The surface this nanobody covers is a largely hydrophobic patch of β-strands, bordered by loops and the N-terminal tail, on a DUF3459 domain-containing protein from Enterobacteriaceae. All structures and binding changes here come from computational prediction, with nothing measured in the lab.

Target sequence: MPLLPDARRHNGQVLRTAPGFVAVSWQFPQGQLSLALNIGQQSQPLPAMPGETLFAWPQESGELPQHSLIVRLAKGAAQ

Starting nanobody: EVQLVESGGGLVEAGGSLRLSCVASGLTGRLIILAWFRQVPGQEREFVSHIVALNDKTYYADSVKGRFTISRDNAKNAMYLQMNELKPDDTAVYYCAAYEISGRRLTPESFKSFWGQGTQVTVSS

Predicted starting complex, target first:
């Protein structure tokens, strides 16, 4: 299981934003962690988020519904 | 222990202004979003505004855009909502919220949201 390697480091990048929506990524030596969060009123399209889904609720498509979260991890490939 | 405490609510006439504050303590994770929501009894909680923690960019629900301004002071762990040109429809309990991801293992419990107890805003006509 990947660890967050350094909470003090600001290695994050914003992938996409909208009212109530954010998608971000962080680069680690072991790979890339990506997260998309929708707390707004409308479904939002997901940006490219490489790798395996670590957890999702209740993601089923290329859009992220209201009150939902998806986290993905790409090991070694997204350097 | 994480605590979020709102203040600044009250009664104001239509067209007036209020400034809400939210002071956070105990946040230790990687912050994703700071946000304001509001709720009228018997209705679902409504998104109002948020700040993206990584770049401080701000976003607003259509119903408040141009009238409300969200901001934060990282040194004080505080977030603010300046509410101008208030309307009776803005009457609600306002909540601040923080969304984080943290922990040594990435599981569903690594993602957390924290909420204040709310502050009442009442706008009279």
């Amino acid at each position: 299981m990947p660890l967050l390697p350094d909470a003090r480091r600001h290695n994050g990048q914003v992938l996409r934003t909208a009212p109530g929506f954010v998608a971000v990524s962080w680069q680690f030596p072991q790979g890339q962690l990506s997260l998309a969060l929708n707390i707004g009123q409308q479904s939002q399209p997901l940006p490219a988020m490489p790798g395996e889904t670590l957890f999702a609720w209740p993601q089923e498509s290329g859009e992220l519904p209201q009150h939902s979260l998806i986290v993905r991890l790409a090991k070694g490939a997204a350097q | 222990e994480v605590q979020l405490v709102e203040s600044g609510g009250g009664l104001v006439e239509a067209g007036g202004s209020l400034r809400l504050s939210c002071v956070a303590s105990g946040l230790t994770g990687r912050l994703i979003i700071l946000a304001w929501f509001r709720q009228v009894p018997g209705q679902e909680r409504e998104f109002v505004s948020h700040i993206v923690a990584l770049n401080d960019k701000t976003y607003y629900a259509d119903s408040v855009k141009g009238r409300f301004t969200i901001s934060r002071d990282n040194a004080k762990n505080a977030m603010y909502l300046q509410m101008n040109e208030l309307k009776p429809d803005d009457t609600a309990v306002y909540y601040c919220a923080a969304y984080e991801i943290s922990g040594r293992r990435l599981t569903p419990e690594s993602f957390k949201s924290f909420w204040g107890q709310g502050t009442q805003v009442t706008v009279s006509s």

Numbering runs sequentially along each chain and follows no antibody scheme. Every substitution is in the binder and is made on the running best, which at first is the starting design.

The first candidate is F111H in CDR3, where the phenylalanine rests against target L37 and L69. The substitution is predicted to diminish binding sharply. Histidine keeps L69 and reaches target F55 but loses L37. Its smaller, polar ring probably suits these greasy neighbours poorly.

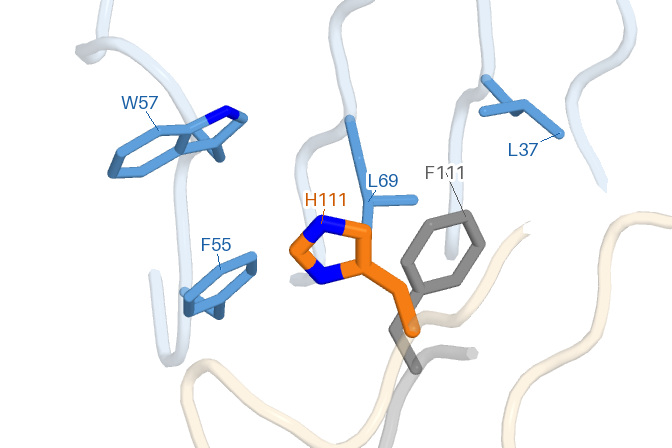
F111H beside target L37, F55, W57 and L69, with the old side chain gray, the new one orange and target residues blue. In every panel, a dashed line is a polar contact in that particular model; the text counts only contacts that most of the models share.

Y99L, also in CDR3, replaces a tyrosine lying against target L37 and I39. The modelled interaction gets much weaker. The variant cannot be placed reliably on the target, so its contacts are unknown. Leucine is hydrophobic too, which suggests that the tyrosine's reach or flat shape matters.

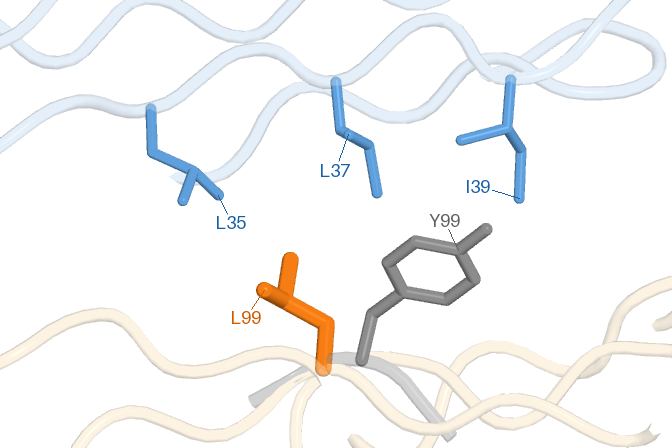
Y99L with target L35, L37 and I39.

H50F changes a CDR2 histidine that sits against target P19 and G20 and hydrogen-bonds to the G20 backbone. It is expected to reduce affinity greatly. No dependable binding pose emerges. Phenylalanine retains a ring but cannot make that hydrogen bond, a plausible cause.

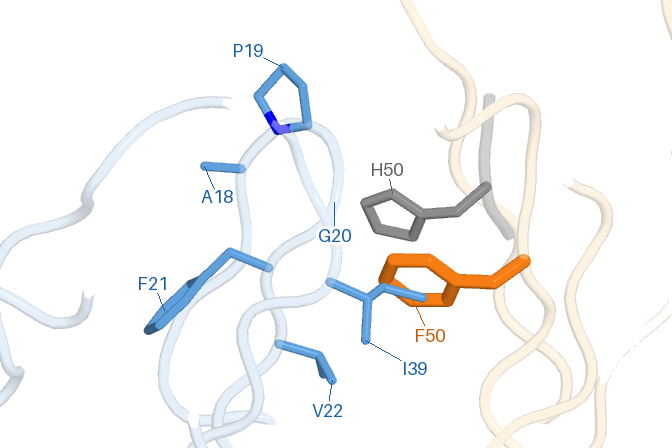
H50F with target A18 through V22 and I39.

H50T puts a small polar residue in place of the same histidine at the target's P19–G20 turn. This is predicted to weaken binding severely. The placement is again uncertain. Threonine can hydrogen-bond, but it is probably too short to reach G20 or fill the ring's space.

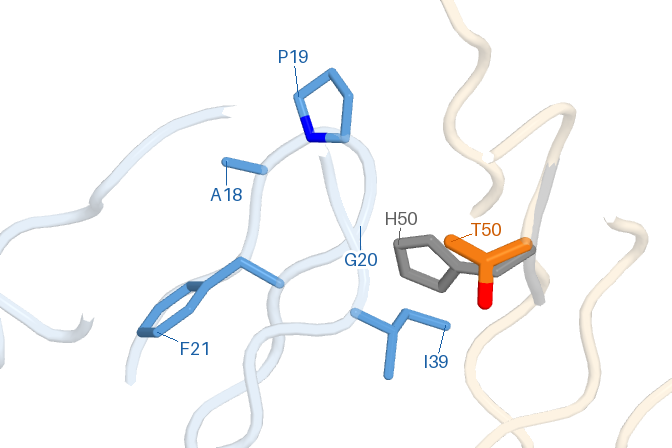
H50T laid onto the earlier design's pose, with target A18 through F21 and I39.

In CDR1, R30P replaces an arginine that leans on target W26. The candidate is predicted to boost binding and becomes the running best. Proline touches target A7 instead. Backbone hydrogen bonds appear between binder R104 and target L4, and between binder L106 and target P2. Binder L54 gains target Q13, while binder F111 loses L37. Proline restricts the backbone and may settle CDR1 so that the target's tail can lie along CDR3, though removing a charge near target R8 and R9 could also help.

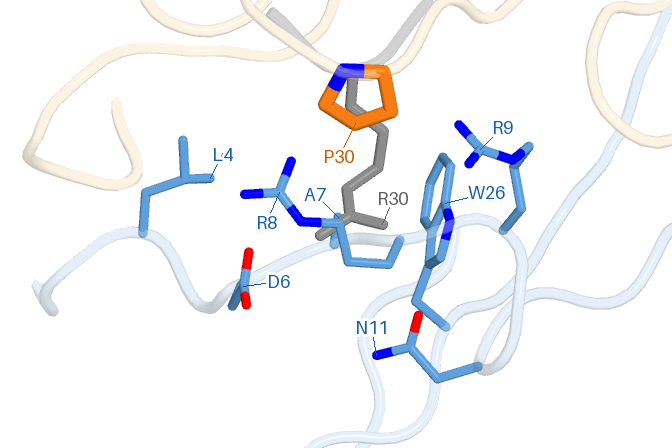
R30P with target L4, D6 through R9, N11 and W26.

With P30 carried forward, G103F adds a ring at a CDR3 glycine that only grazes target L4. Predicted binding is essentially unchanged, and the running best keeps its glycine. The phenylalanine nestles among target L4, W26, F28 and L33, and binder F111 regains L37. However, binder P30 loses A7, binder I101 loses L4, and the backbone bond from binder R104 to L4 disappears. The new packing seems to be offset by a looser hold on the tail.

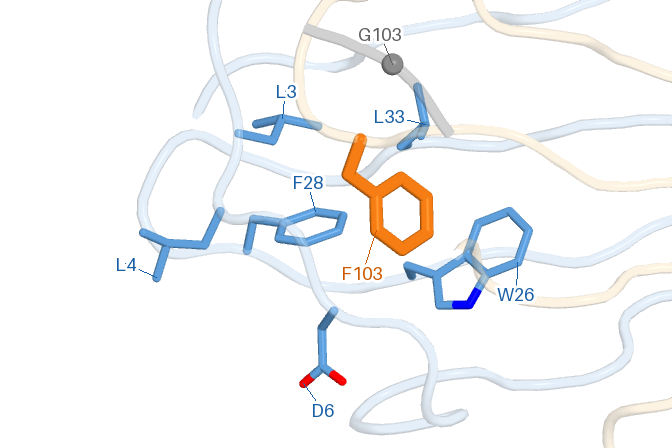
G103F with target L3, L4, D6, W26, F28 and L33, the old binder laid onto the new pose.

L54R alters the binder's CDR2 leucine, which touches target R9, G12, Q13, V14 and V24. The modelled interaction becomes far weaker. Arginine hydrogen-bonds to the G12 backbone and still touches G12 and V14, but gives up the rest. Binder N55 also loses V14, while binder F47 picks up target Q41. The new bond apparently cannot repay the lost hydrophobic fit, and a positive charge near target R9 may add to the cost.

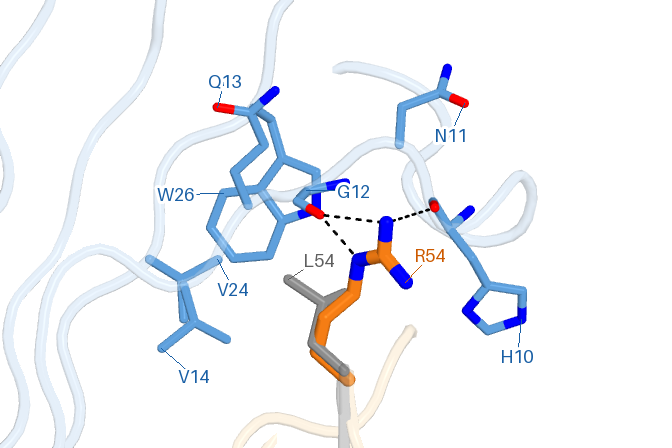
L54R with target H10 through V14, V24 and W26.

I32R swaps a CDR1 isoleucine in contact with target L35 for arginine. Affinity is expected to fall steeply. The prediction offers no trustworthy arrangement for the pair. Burying a long, charged side chain against a hydrophobic strand is the likely difficulty.

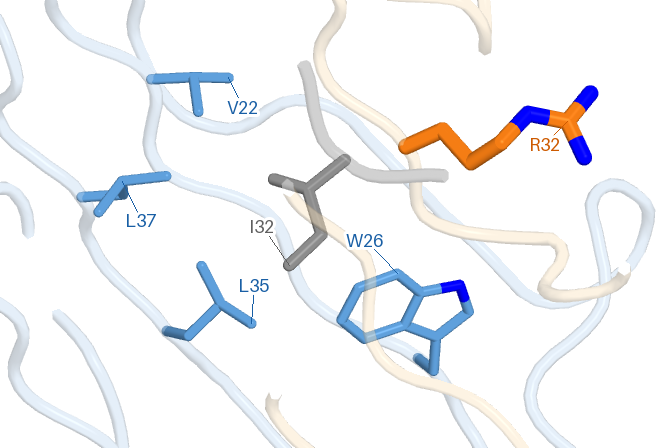
I32R laid onto the earlier design's pose, with target V22, W26, L35 and L37.

Next door, I33L changes an isoleucine that meets target V22, L37 and I39. The modelled interaction stays about as strong, and the substitution is not kept. Leucine touches the same residues, so the site appears to accept different branching in an aliphatic side chain of equal size.

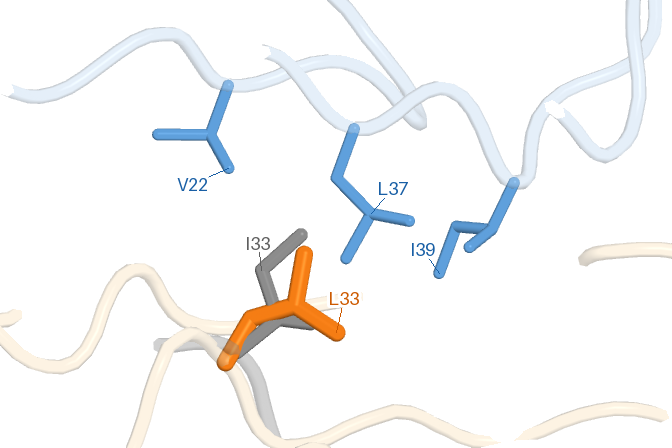
I33L with target V22, L37 and I39.

G103D introduces a negative charge at the glycine that brushes target L4. Expected affinity hardly moves, and the running best stands. Aspartate finds no lasting partner on the target. Binder R104 gains side contact with L4, but binder R105 and L106 lose their hydrogen bonds to the backbone of target M1 and P2. Since a ring and an acid both leave the outcome level, this position seems permissive.

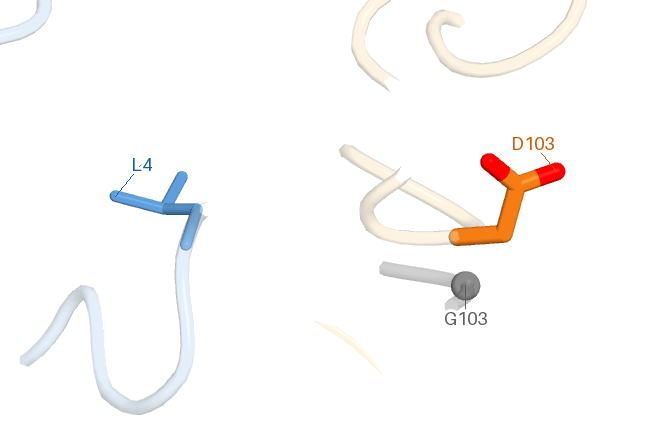
G103D with target L4.

L54S shortens the binder leucine lying among target R9, G12, Q13, V14 and V24. It is predicted to diminish binding substantially. Serine reaches only G12, and binder N55 again loses V14. A small polar residue and a long charged one both shed contacts here, which points to leucine's nonpolar bulk as the useful feature.

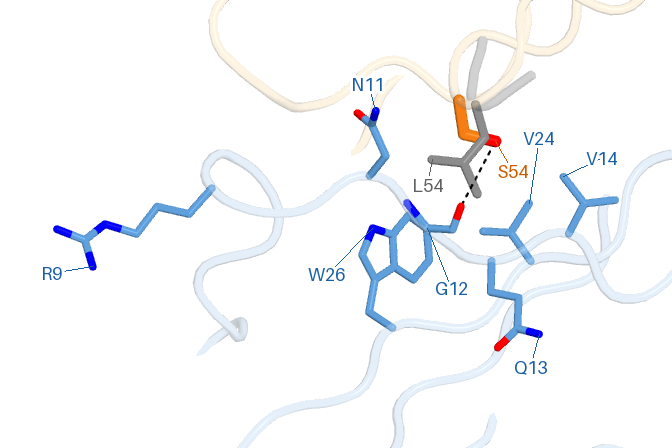
L54S with target R9, N11 through V14, V24 and W26.

F111L removes the aromatic ring that, in the running best, contacts target L35, F55, L69 and V71. The candidate is predicted to weaken binding. Leucine touches only L37 and L69. Elsewhere, binder I32 shifts from target L35 to W26 and binder P30 gains L4, while binder L54 loses Q13 and binder L106 loses packing against P2. The drop is milder than with histidine, although the two were made on different backgrounds. Together they suggest that the pocket prefers a side chain both large and nonpolar.

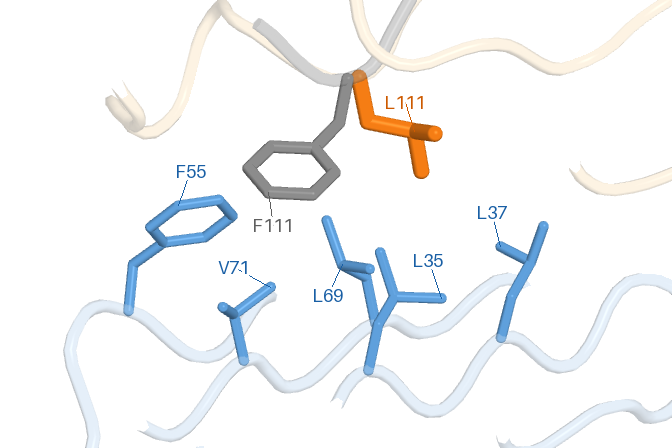
F111L with target L35, L37, F55, L69 and V71.

H50W enlarges the histidine that touches target P19 and bonds to the G20 backbone. The modelled interaction gets far weaker. As with phenylalanine and threonine, the binder's position is poorly defined. Tryptophan has a ring NH, but its bulk probably prevents the same geometry. Histidine seems to combine the size and hydrogen bonding this turn needs.

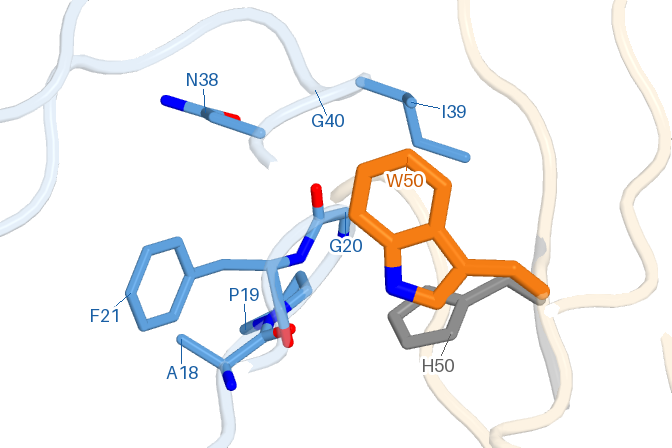
H50W laid onto the earlier design's pose, with target A18 through F21 and N38 through G40.

I33F places an aromatic ring where isoleucine meets target V22, L37 and I39. A large reduction in affinity is expected. Phenylalanine keeps those partners, yet binder F47 loses target I39 and G40, and binder H50 loses P19. Given that leucine is tolerated, the extra volume probably props the neighbouring residues away from the target.

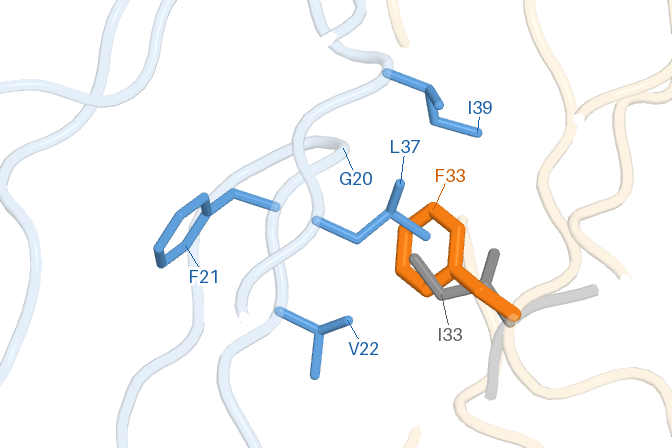
I33F with target G20 through V22, L37 and I39.

P108A trims a CDR3 proline resting on target F55. Predicted binding remains about level, and the running best retains proline. Alanine makes only glancing contact with F55, so this packing appears to contribute little.

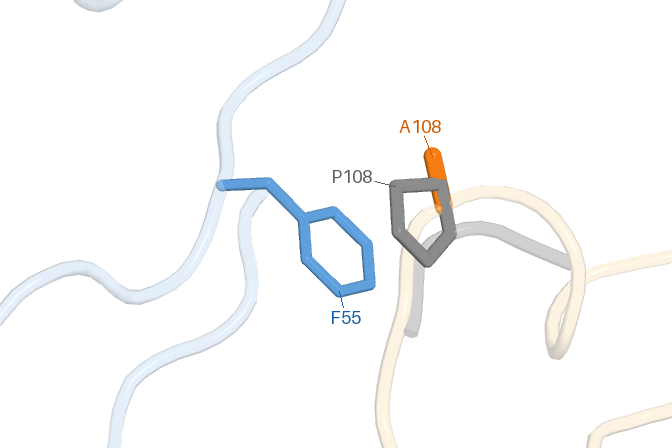
P108A with target F55.

Y59R replaces a CDR2 tyrosine that hydrogen-bonds to target T17 and lies along T17, A18 and P19. It is expected to enhance affinity and joins P30 in the running best. Arginine preserves those interactions and adds a hydrogen bond to the T17 backbone. Binder H50 gains target F21, while binder I33 loses L37 and binder F47 loses I39. Arginine probably suits this edge because its long stem can still pack while its tip bonds to exposed polar groups.

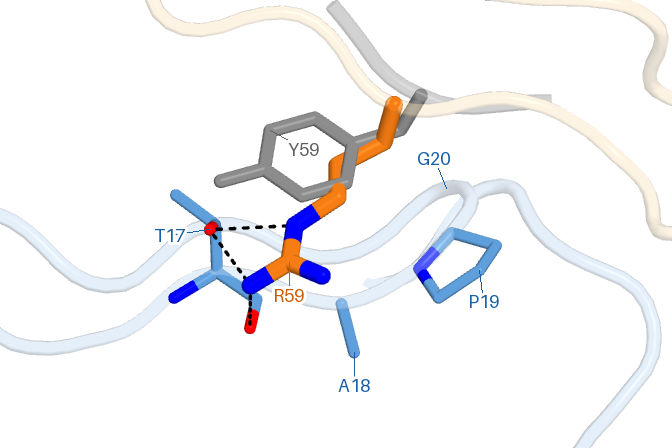
Y59R with target T17 through G20.

The best design overall carries R30P and Y59R. It is predicted to bind much more strongly than the starting nanobody, although its modelled interface is only moderately certain.

Final design: EVQLVESGGGLVEAGGSLRLSCVASGLTGPLIILAWFRQVPGQEREFVSHIVALNDKTRYADSVKGRFTISRDNAKNAMYLQMNELKPDDTAVYYCAAYEISGRRLTPESFKSFWGQGTQVTVSS

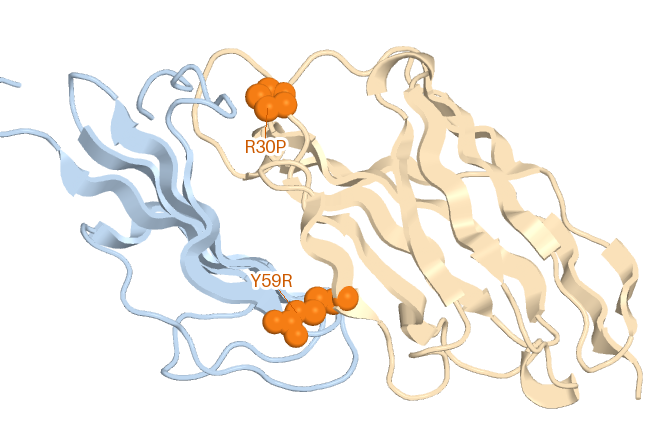
The whole final complex, with the target pale blue, the binder pale orange and the side chains that differ from the start as orange spheres.

For this target, the predictions favor closely fitted hydrophobic side chains over the strands. On the binder, that means isoleucine at 32 against target L35, isoleucine or leucine at 33 by V22 and I39, and leucine at 54 by G12 through V14. It also means tyrosine at 99 over L37 and I39, and phenylalanine at 111 among L35, F55, L69 and V71.

Around that core, they favor histidine at binder 50 for the target's G20 backbone, arginine at 59 for T17, and proline at 30, which accompanies backbone pairing between CDR3 and the target's tail. Binder positions 103 and 108 appear tolerant, with no predicted gain from the substitutions tried. The changes to avoid are charge at 32 or 54, smaller side chains at 54, 99 or 111, aromatic bulk at 33, and replacement of H50. An added contact is a poor guide by itself, because it can cost others nearby.